Interviewer: The target is a DUF5655 domain-containing protein from Alphaproteobacteria, possibly just one domain of it.

Target sequence: MKFAQSLGSDVEIAPKKTSVSLRRKKQFALITPAIKTRIDLGVALKGEEPTARLETYNAMCSHRIRLEAVSDFDDDAKGWVKDAYSRSG

Starting nanobody sequence: DVQLQESGGGLVQAGGSLRLSCAASGSLFLFETKGWWRQAPGKEREFVARIDSKGTTKLADSVKGRFTISIDSAENTLALQMNRLKPEDTAVYYCFAELILEYWGQGTQVTVSS

Designer: All the structures here are computed, and every effect on binding is a model's judgment of a predicted interface, not a measurement.

Interviewer: Numbering straight along each chain, the first edit is Leu101Ile, in the nanobody's CDR3. What happens?

Designer: Predicted affinity increases sharply, and this becomes the baseline. Leucine rests against the target's Val20 and Ile31. Isoleucine keeps both and adds Ile13. It branches closer to the backbone, which probably suits this patch of hydrophobic strand residues.

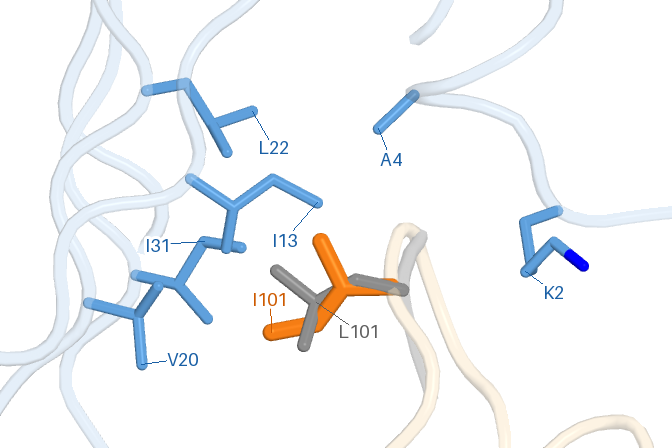
Leu101Ile, with the old side chain in gray, the new one in orange, and target residues including Ile13, Val20 and Ile31 in blue. Each close-up shows one of several predicted models, with close polar atoms joined by dashes; some don't hold up in repeat predictions, and the text doesn't count them.

Interviewer: What about Glu98Ser, also in CDR3?

Designer: The predicted effect is neutral, so Glu98 stays. Glutamate lies against the target's Lys2 and hydrogen-bonds to its backbone, while the shorter serine only grazes it. Elsewhere, the binder's Val2 gains contact with the target's Pro33. Either that compensates or the hydrogen bond contributes little.

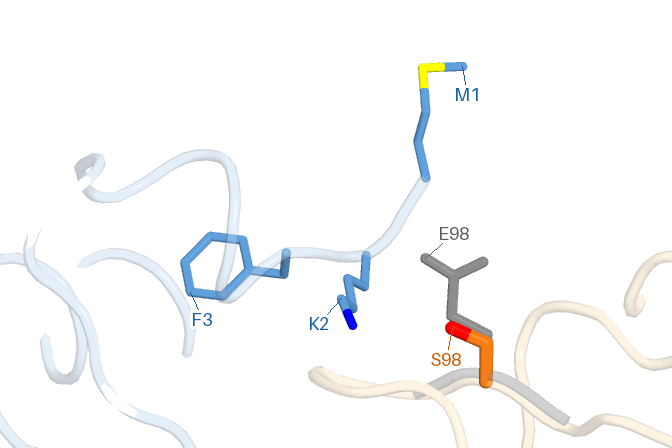
Glu98Ser beside the target's Met1, Lys2 and Phe3.

Interviewer: And if position 101 gets Ile101Asp?

Designer: The design is far less likely to bind, by the model, and Ile101 stays. The contacts with the target's Ile13, Val20 and Ile31 give way to a complex that cannot be placed reliably. Burying a charge among hydrophobic side chains costs it its surrounding water, which is the likely problem.

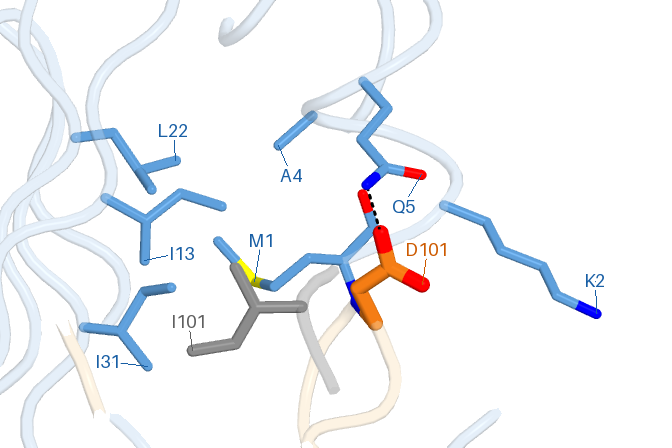
Ile101Asp with the target's Ala4, Ile13, Leu22 and Ile31.

Interviewer: How does Leu30Tyr fare in CDR1?

Designer: It is predicted to diminish binding greatly and is dropped. Leucine nestles among the target's Thr37, Arg38, Ile39 and Glu68, but tyrosine retains only Thr37. The long, flat ring apparently cannot settle where a compact aliphatic side chain does.

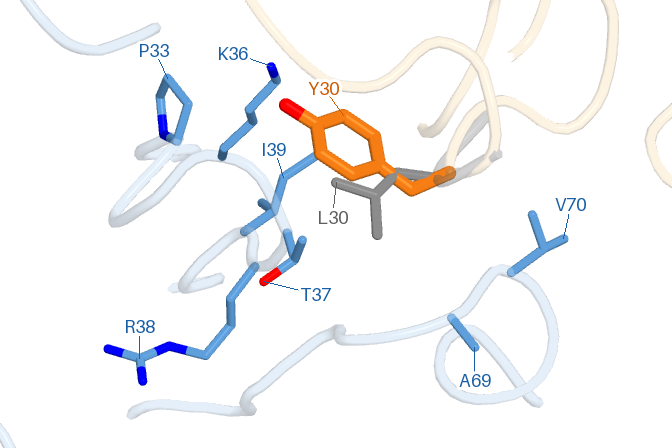
Leu30Tyr near the target's Thr37, Arg38 and Ile39.

Interviewer: What does Ser53Trp do in CDR2?

Designer: The predicted effect is positive, and Trp53 joins the baseline. Serine touches the target's helical Val70, and tryptophan extends that contact to Ser71. There seems to be room here for a broad ring, which may cover the valine's nonpolar surface more fully.

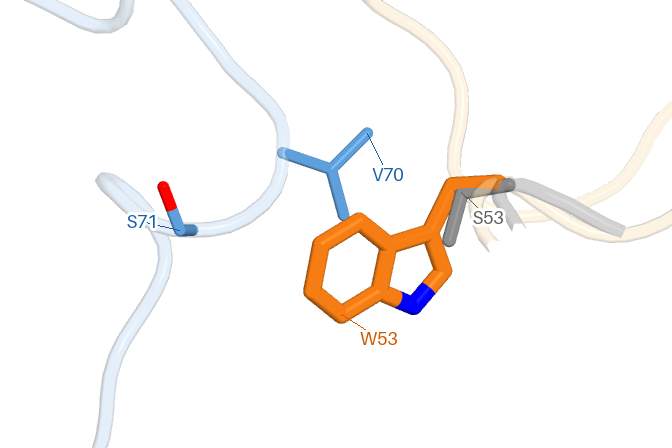
Ser53Trp with the target's Val70 and Ser71.

Interviewer: Back in CDR3, what comes of Ile100Tyr?

Designer: Predicted affinity decreases steeply, so the baseline keeps Ile100. That residue makes backbone hydrogen bonds with the target's Phe3 and Ala4, while its side chain sits against Ile31, Leu41 and Phe73. With tyrosine, the model finds no dependable binding arrangement. A larger ring with a polar tip probably crowds this hydrophobic site, and could pull the backbone away from its partners.

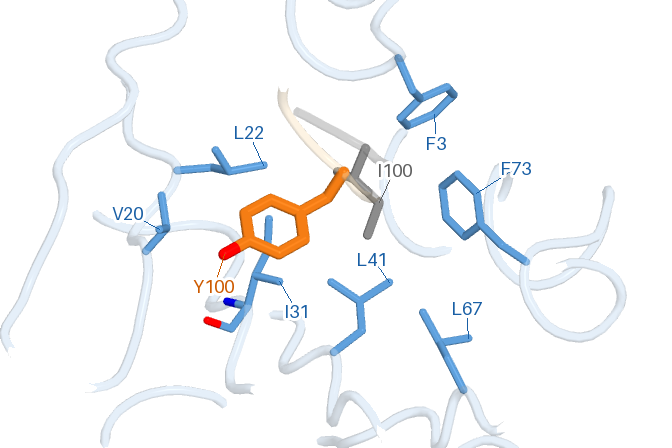
Ile100Tyr laid onto the earlier design's pose, with the target's Phe3, Ile31, Leu41 and Phe73.

Interviewer: The next round is Phe31Ala, in the binder's CDR1. What is the result?

Designer: The predicted effect is strongly negative, and the edit is discarded. Phenylalanine only brushes the target's Ile39 and Val70, yet with alanine the docking becomes uncertain. Such light contacts don't explain the loss. The ring may support the shape of CDR1 itself.

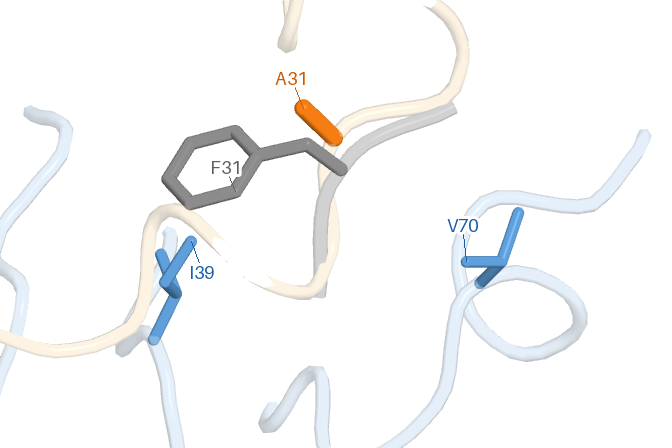
Phe31Ala near the target's Ile39 and Val70.

Interviewer: And its neighbor, with Glu32Met?

Designer: By the model, this variant is much less likely to bind, so Glu32 remains. Glutamate lies against the target's Val70, and methionine leaves no trustworthy pose. A nonpolar side chain might seem a natural partner for valine, so the contact alone doesn't account for this. The carboxylate may be needed to face water or to stabilize the loop.

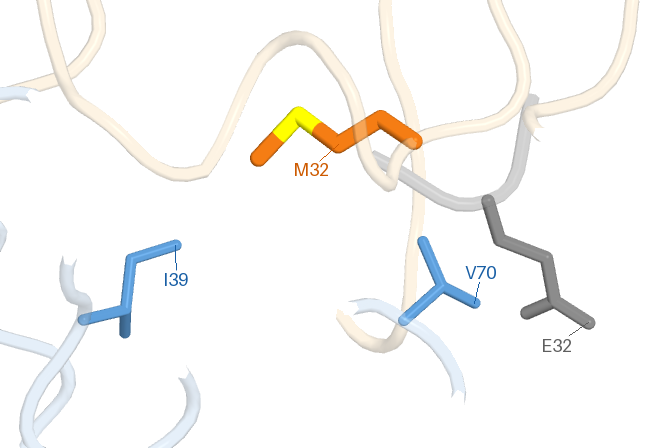
Glu32Met laid onto the earlier design's pose, with the target's Ile39 and Val70.

Interviewer: What happens with Tyr103Phe, at the end of CDR3?

Designer: It is predicted to diminish binding substantially and isn't kept. Tyrosine skims the target's Val20 and Ile31, whereas phenylalanine skims only Val20, and the binder's Trp53 loses the target's Ser71. Those are small changes for so large a drop. The only chemical difference is the missing hydroxyl, so a polar group on this ring may matter.

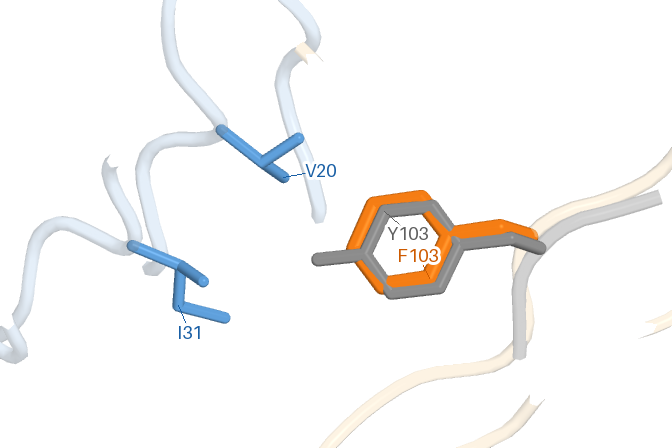
Tyr103Phe beside the target's Val20 and Ile31.

Interviewer: What does the model make of Glu98Gln?

Designer: Predicted affinity is about the same, and so the baseline stands. Glutamine trades glutamate's contact and hydrogen bond with the target's Lys2 for a hydrogen bond to the backbone of Met1. Taken with the serine result, this suggests position 98 doesn't need a negative charge, even beside a lysine.

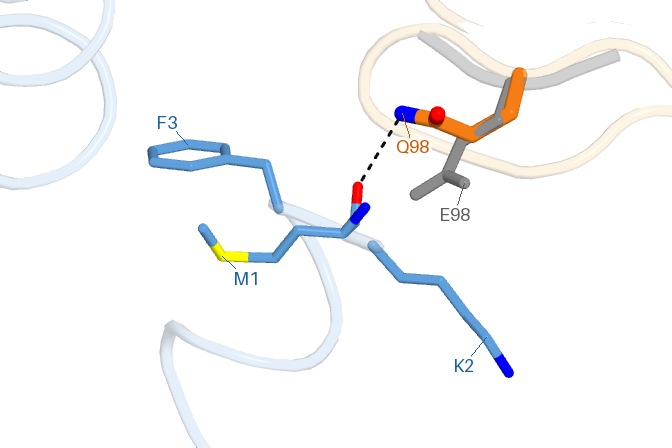
Glu98Gln with the target's Met1, Lys2 and Phe3.

Interviewer: How about Leu30Arg in CDR1?

Designer: Here the predicted effect is heavily negative, and Leu30 is retained. Leucine's fit against the target's Thr37, Arg38, Ile39 and Glu68 is replaced by an interface the model cannot settle on. Arginine might in principle pair with Glu68, but it also brings positive charge near Arg38. Since tyrosine does poorly too, I infer that the site favors something compact and nonpolar.

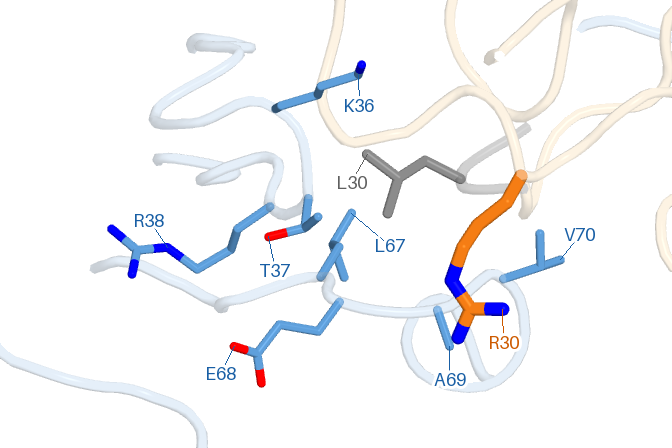
Leu30Arg laid onto the earlier design's pose, with the target's Thr37, Arg38 and Glu68.

Interviewer: Earlier in that loop, what does Gly26Ser do?

Designer: It is predicted to boost binding, and Ser26 goes into the baseline. Glycine makes glancing contact with the target's Lys36, and serine lightly touches both Lys36 and Pro33. The binder's framework residue Asn76 now leans against Lys36 as well, although Trp53 loses the target's Ser71. Serine is less flexible than glycine, so it may steady the loop in a shape that brings the framework closer.

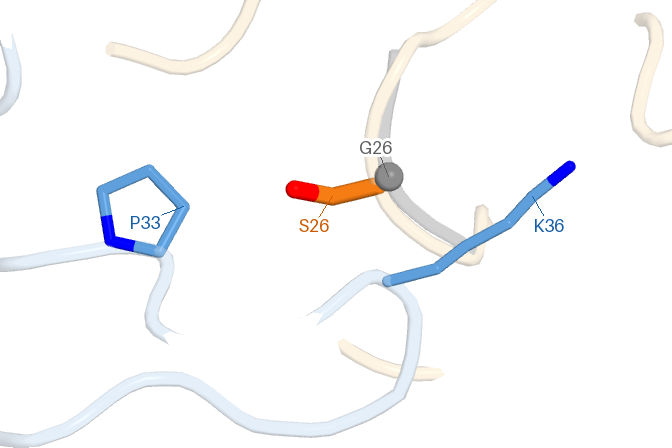
Gly26Ser near the target's Pro33 and Lys36.

Interviewer: What is the outcome for Glu32Tyr?

Designer: Predicted affinity decreases markedly, and the edit is set aside. Where glutamate meets the target's Val70, tyrosine yields no convincing complex. Both a flexible nonpolar chain and an aromatic ring now do badly here. That points to a need for glutamate's charge or shape, though the contacts don't show which.

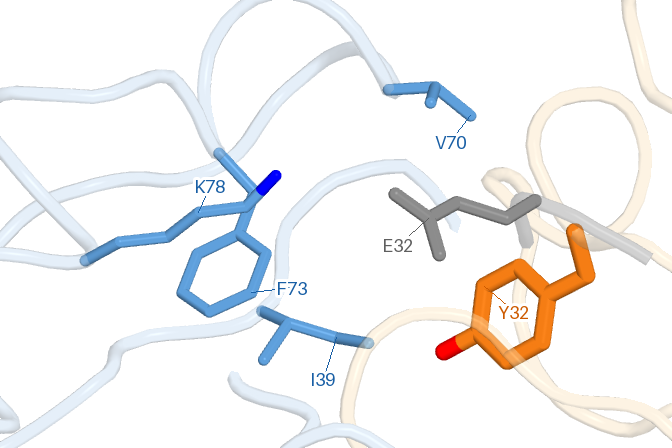
Glu32Tyr laid onto the earlier design's pose, with the target's Ile39, Val70 and Phe73.

Interviewer: And Tyr103Trp in CDR3?

Designer: The design is about as likely to bind as before, by the model, so Tyr103 stays. Tryptophan replaces tyrosine's faint contacts at the target's Val20 and Ile31 with a firmer one at Ile31. Meanwhile the binder's Phe31, which in this baseline rests on the target's Ile39, loses that contact, so the changes may cancel. Tyrosine and tryptophan can both donate a side-chain hydrogen bond and phenylalanine cannot, which would fit all three results, though no such bond to the target appears.

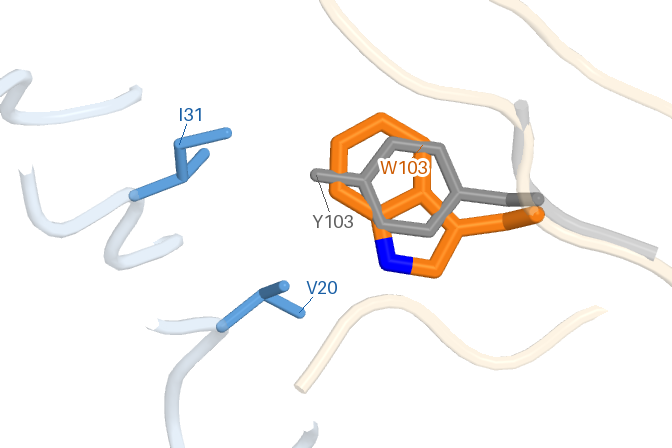
Tyr103Trp beside the target's Val20 and Ile31.

Interviewer: What follows from Phe31Ile in CDR1?

Designer: A large negative effect is predicted, and Phe31 is kept. Isoleucine gives up the ring's contact with the target's Ile39 and just grazes Val70. Farther away, the binder's Val2 loses the target's Pro33, and its Leu99 loses the target's Phe73. Those scattered losses, together with the alanine result, suggest that the ring helps position the binding surface in a way smaller hydrophobic residues cannot.

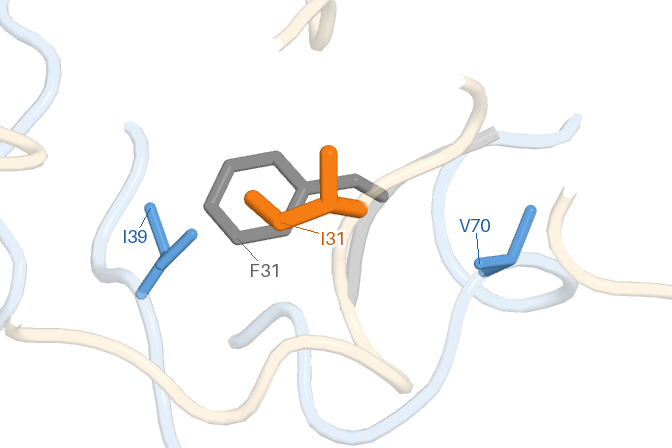
Phe31Ile near the target's Ile39 and Val70.

Interviewer: How does Ile101Val turn out in CDR3?

Designer: Predicted binding is essentially unchanged, and the baseline holds. Valine is one carbon smaller but still reaches the target's Ile13, Val20 and Ile31. Like isoleucine, and unlike leucine, it branches at the beta carbon. That shape appears to matter more here than the extra carbon.

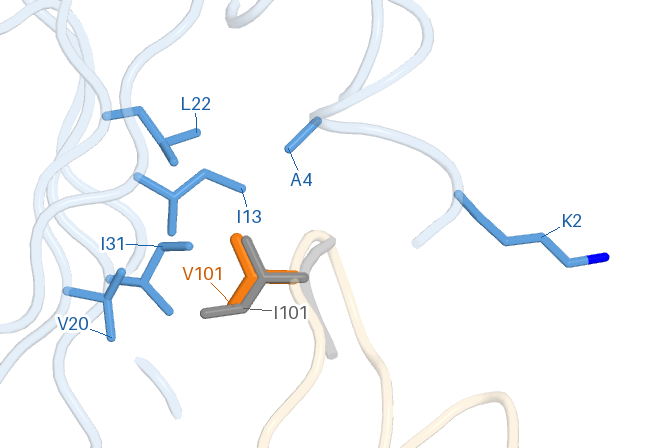
Ile101Val with the target's Ile13, Val20 and Ile31.

Interviewer: Which design comes out best overall?

Designer: The one carrying Gly26Ser + Ser53Trp + Leu101Ile. It is far more likely to bind than the starting nanobody, by the model, and its interface is predicted with confidence.

Final sequence: DVQLQESGGGLVQAGGSLRLSCAASSSLFLFETKGWWRQAPGKEREFVARIDWKGTTKLADSVKGRFTISIDSAENTLALQMNRLKPEDTAVYYCFAELIIEYWGQGTQVTVSS

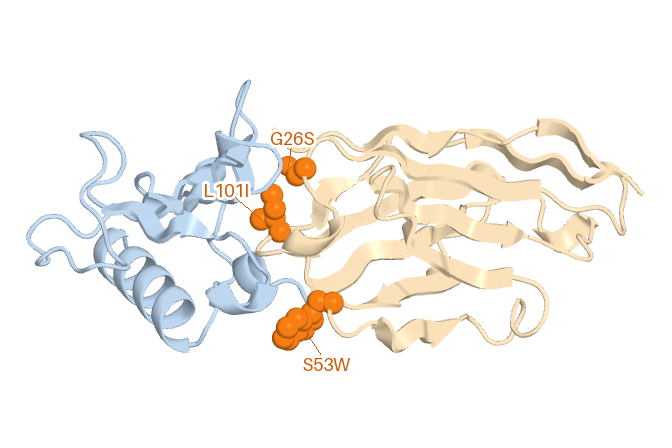
The whole final complex, with the target in pale blue, the binder in pale orange, and the side chains that differ from the start as orange spheres.

Interviewer: So what does this target want from a binder?

Designer: The predictions favor a hydrophobic CDR3 core. The binder's Ile100 meets the target's Ile31, Leu41 and Phe73 while hydrogen-bonding to the backbone of Phe3 and Ala4, and Leu99 also touches Phe73. Position 101 does best with isoleucine or valine against the target's Ile13, Val20 and Ile31. Backbone hydrogen bonds from the binder's Asp1 and Ser27 to the target's Thr18 and Lys36, respectively, appear in both the starting and final designs.

In CDR1, the predictions favor serine at 26, compact leucine at 30, the phenylalanine ring at 31 and glutamate at 32. In CDR2, they favor tryptophan at 53, over the target's Val70. Binder position 98 accepts glutamate, glutamine or serine, and 103 accepts tyrosine or tryptophan.

By these predictions, a binder should avoid aspartate at 101, tyrosine at 100, tyrosine or arginine at 30, smaller side chains at 31, methionine or tyrosine at 32, and phenylalanine at 103. Light contact with the target is no guarantee that a residue is free to change.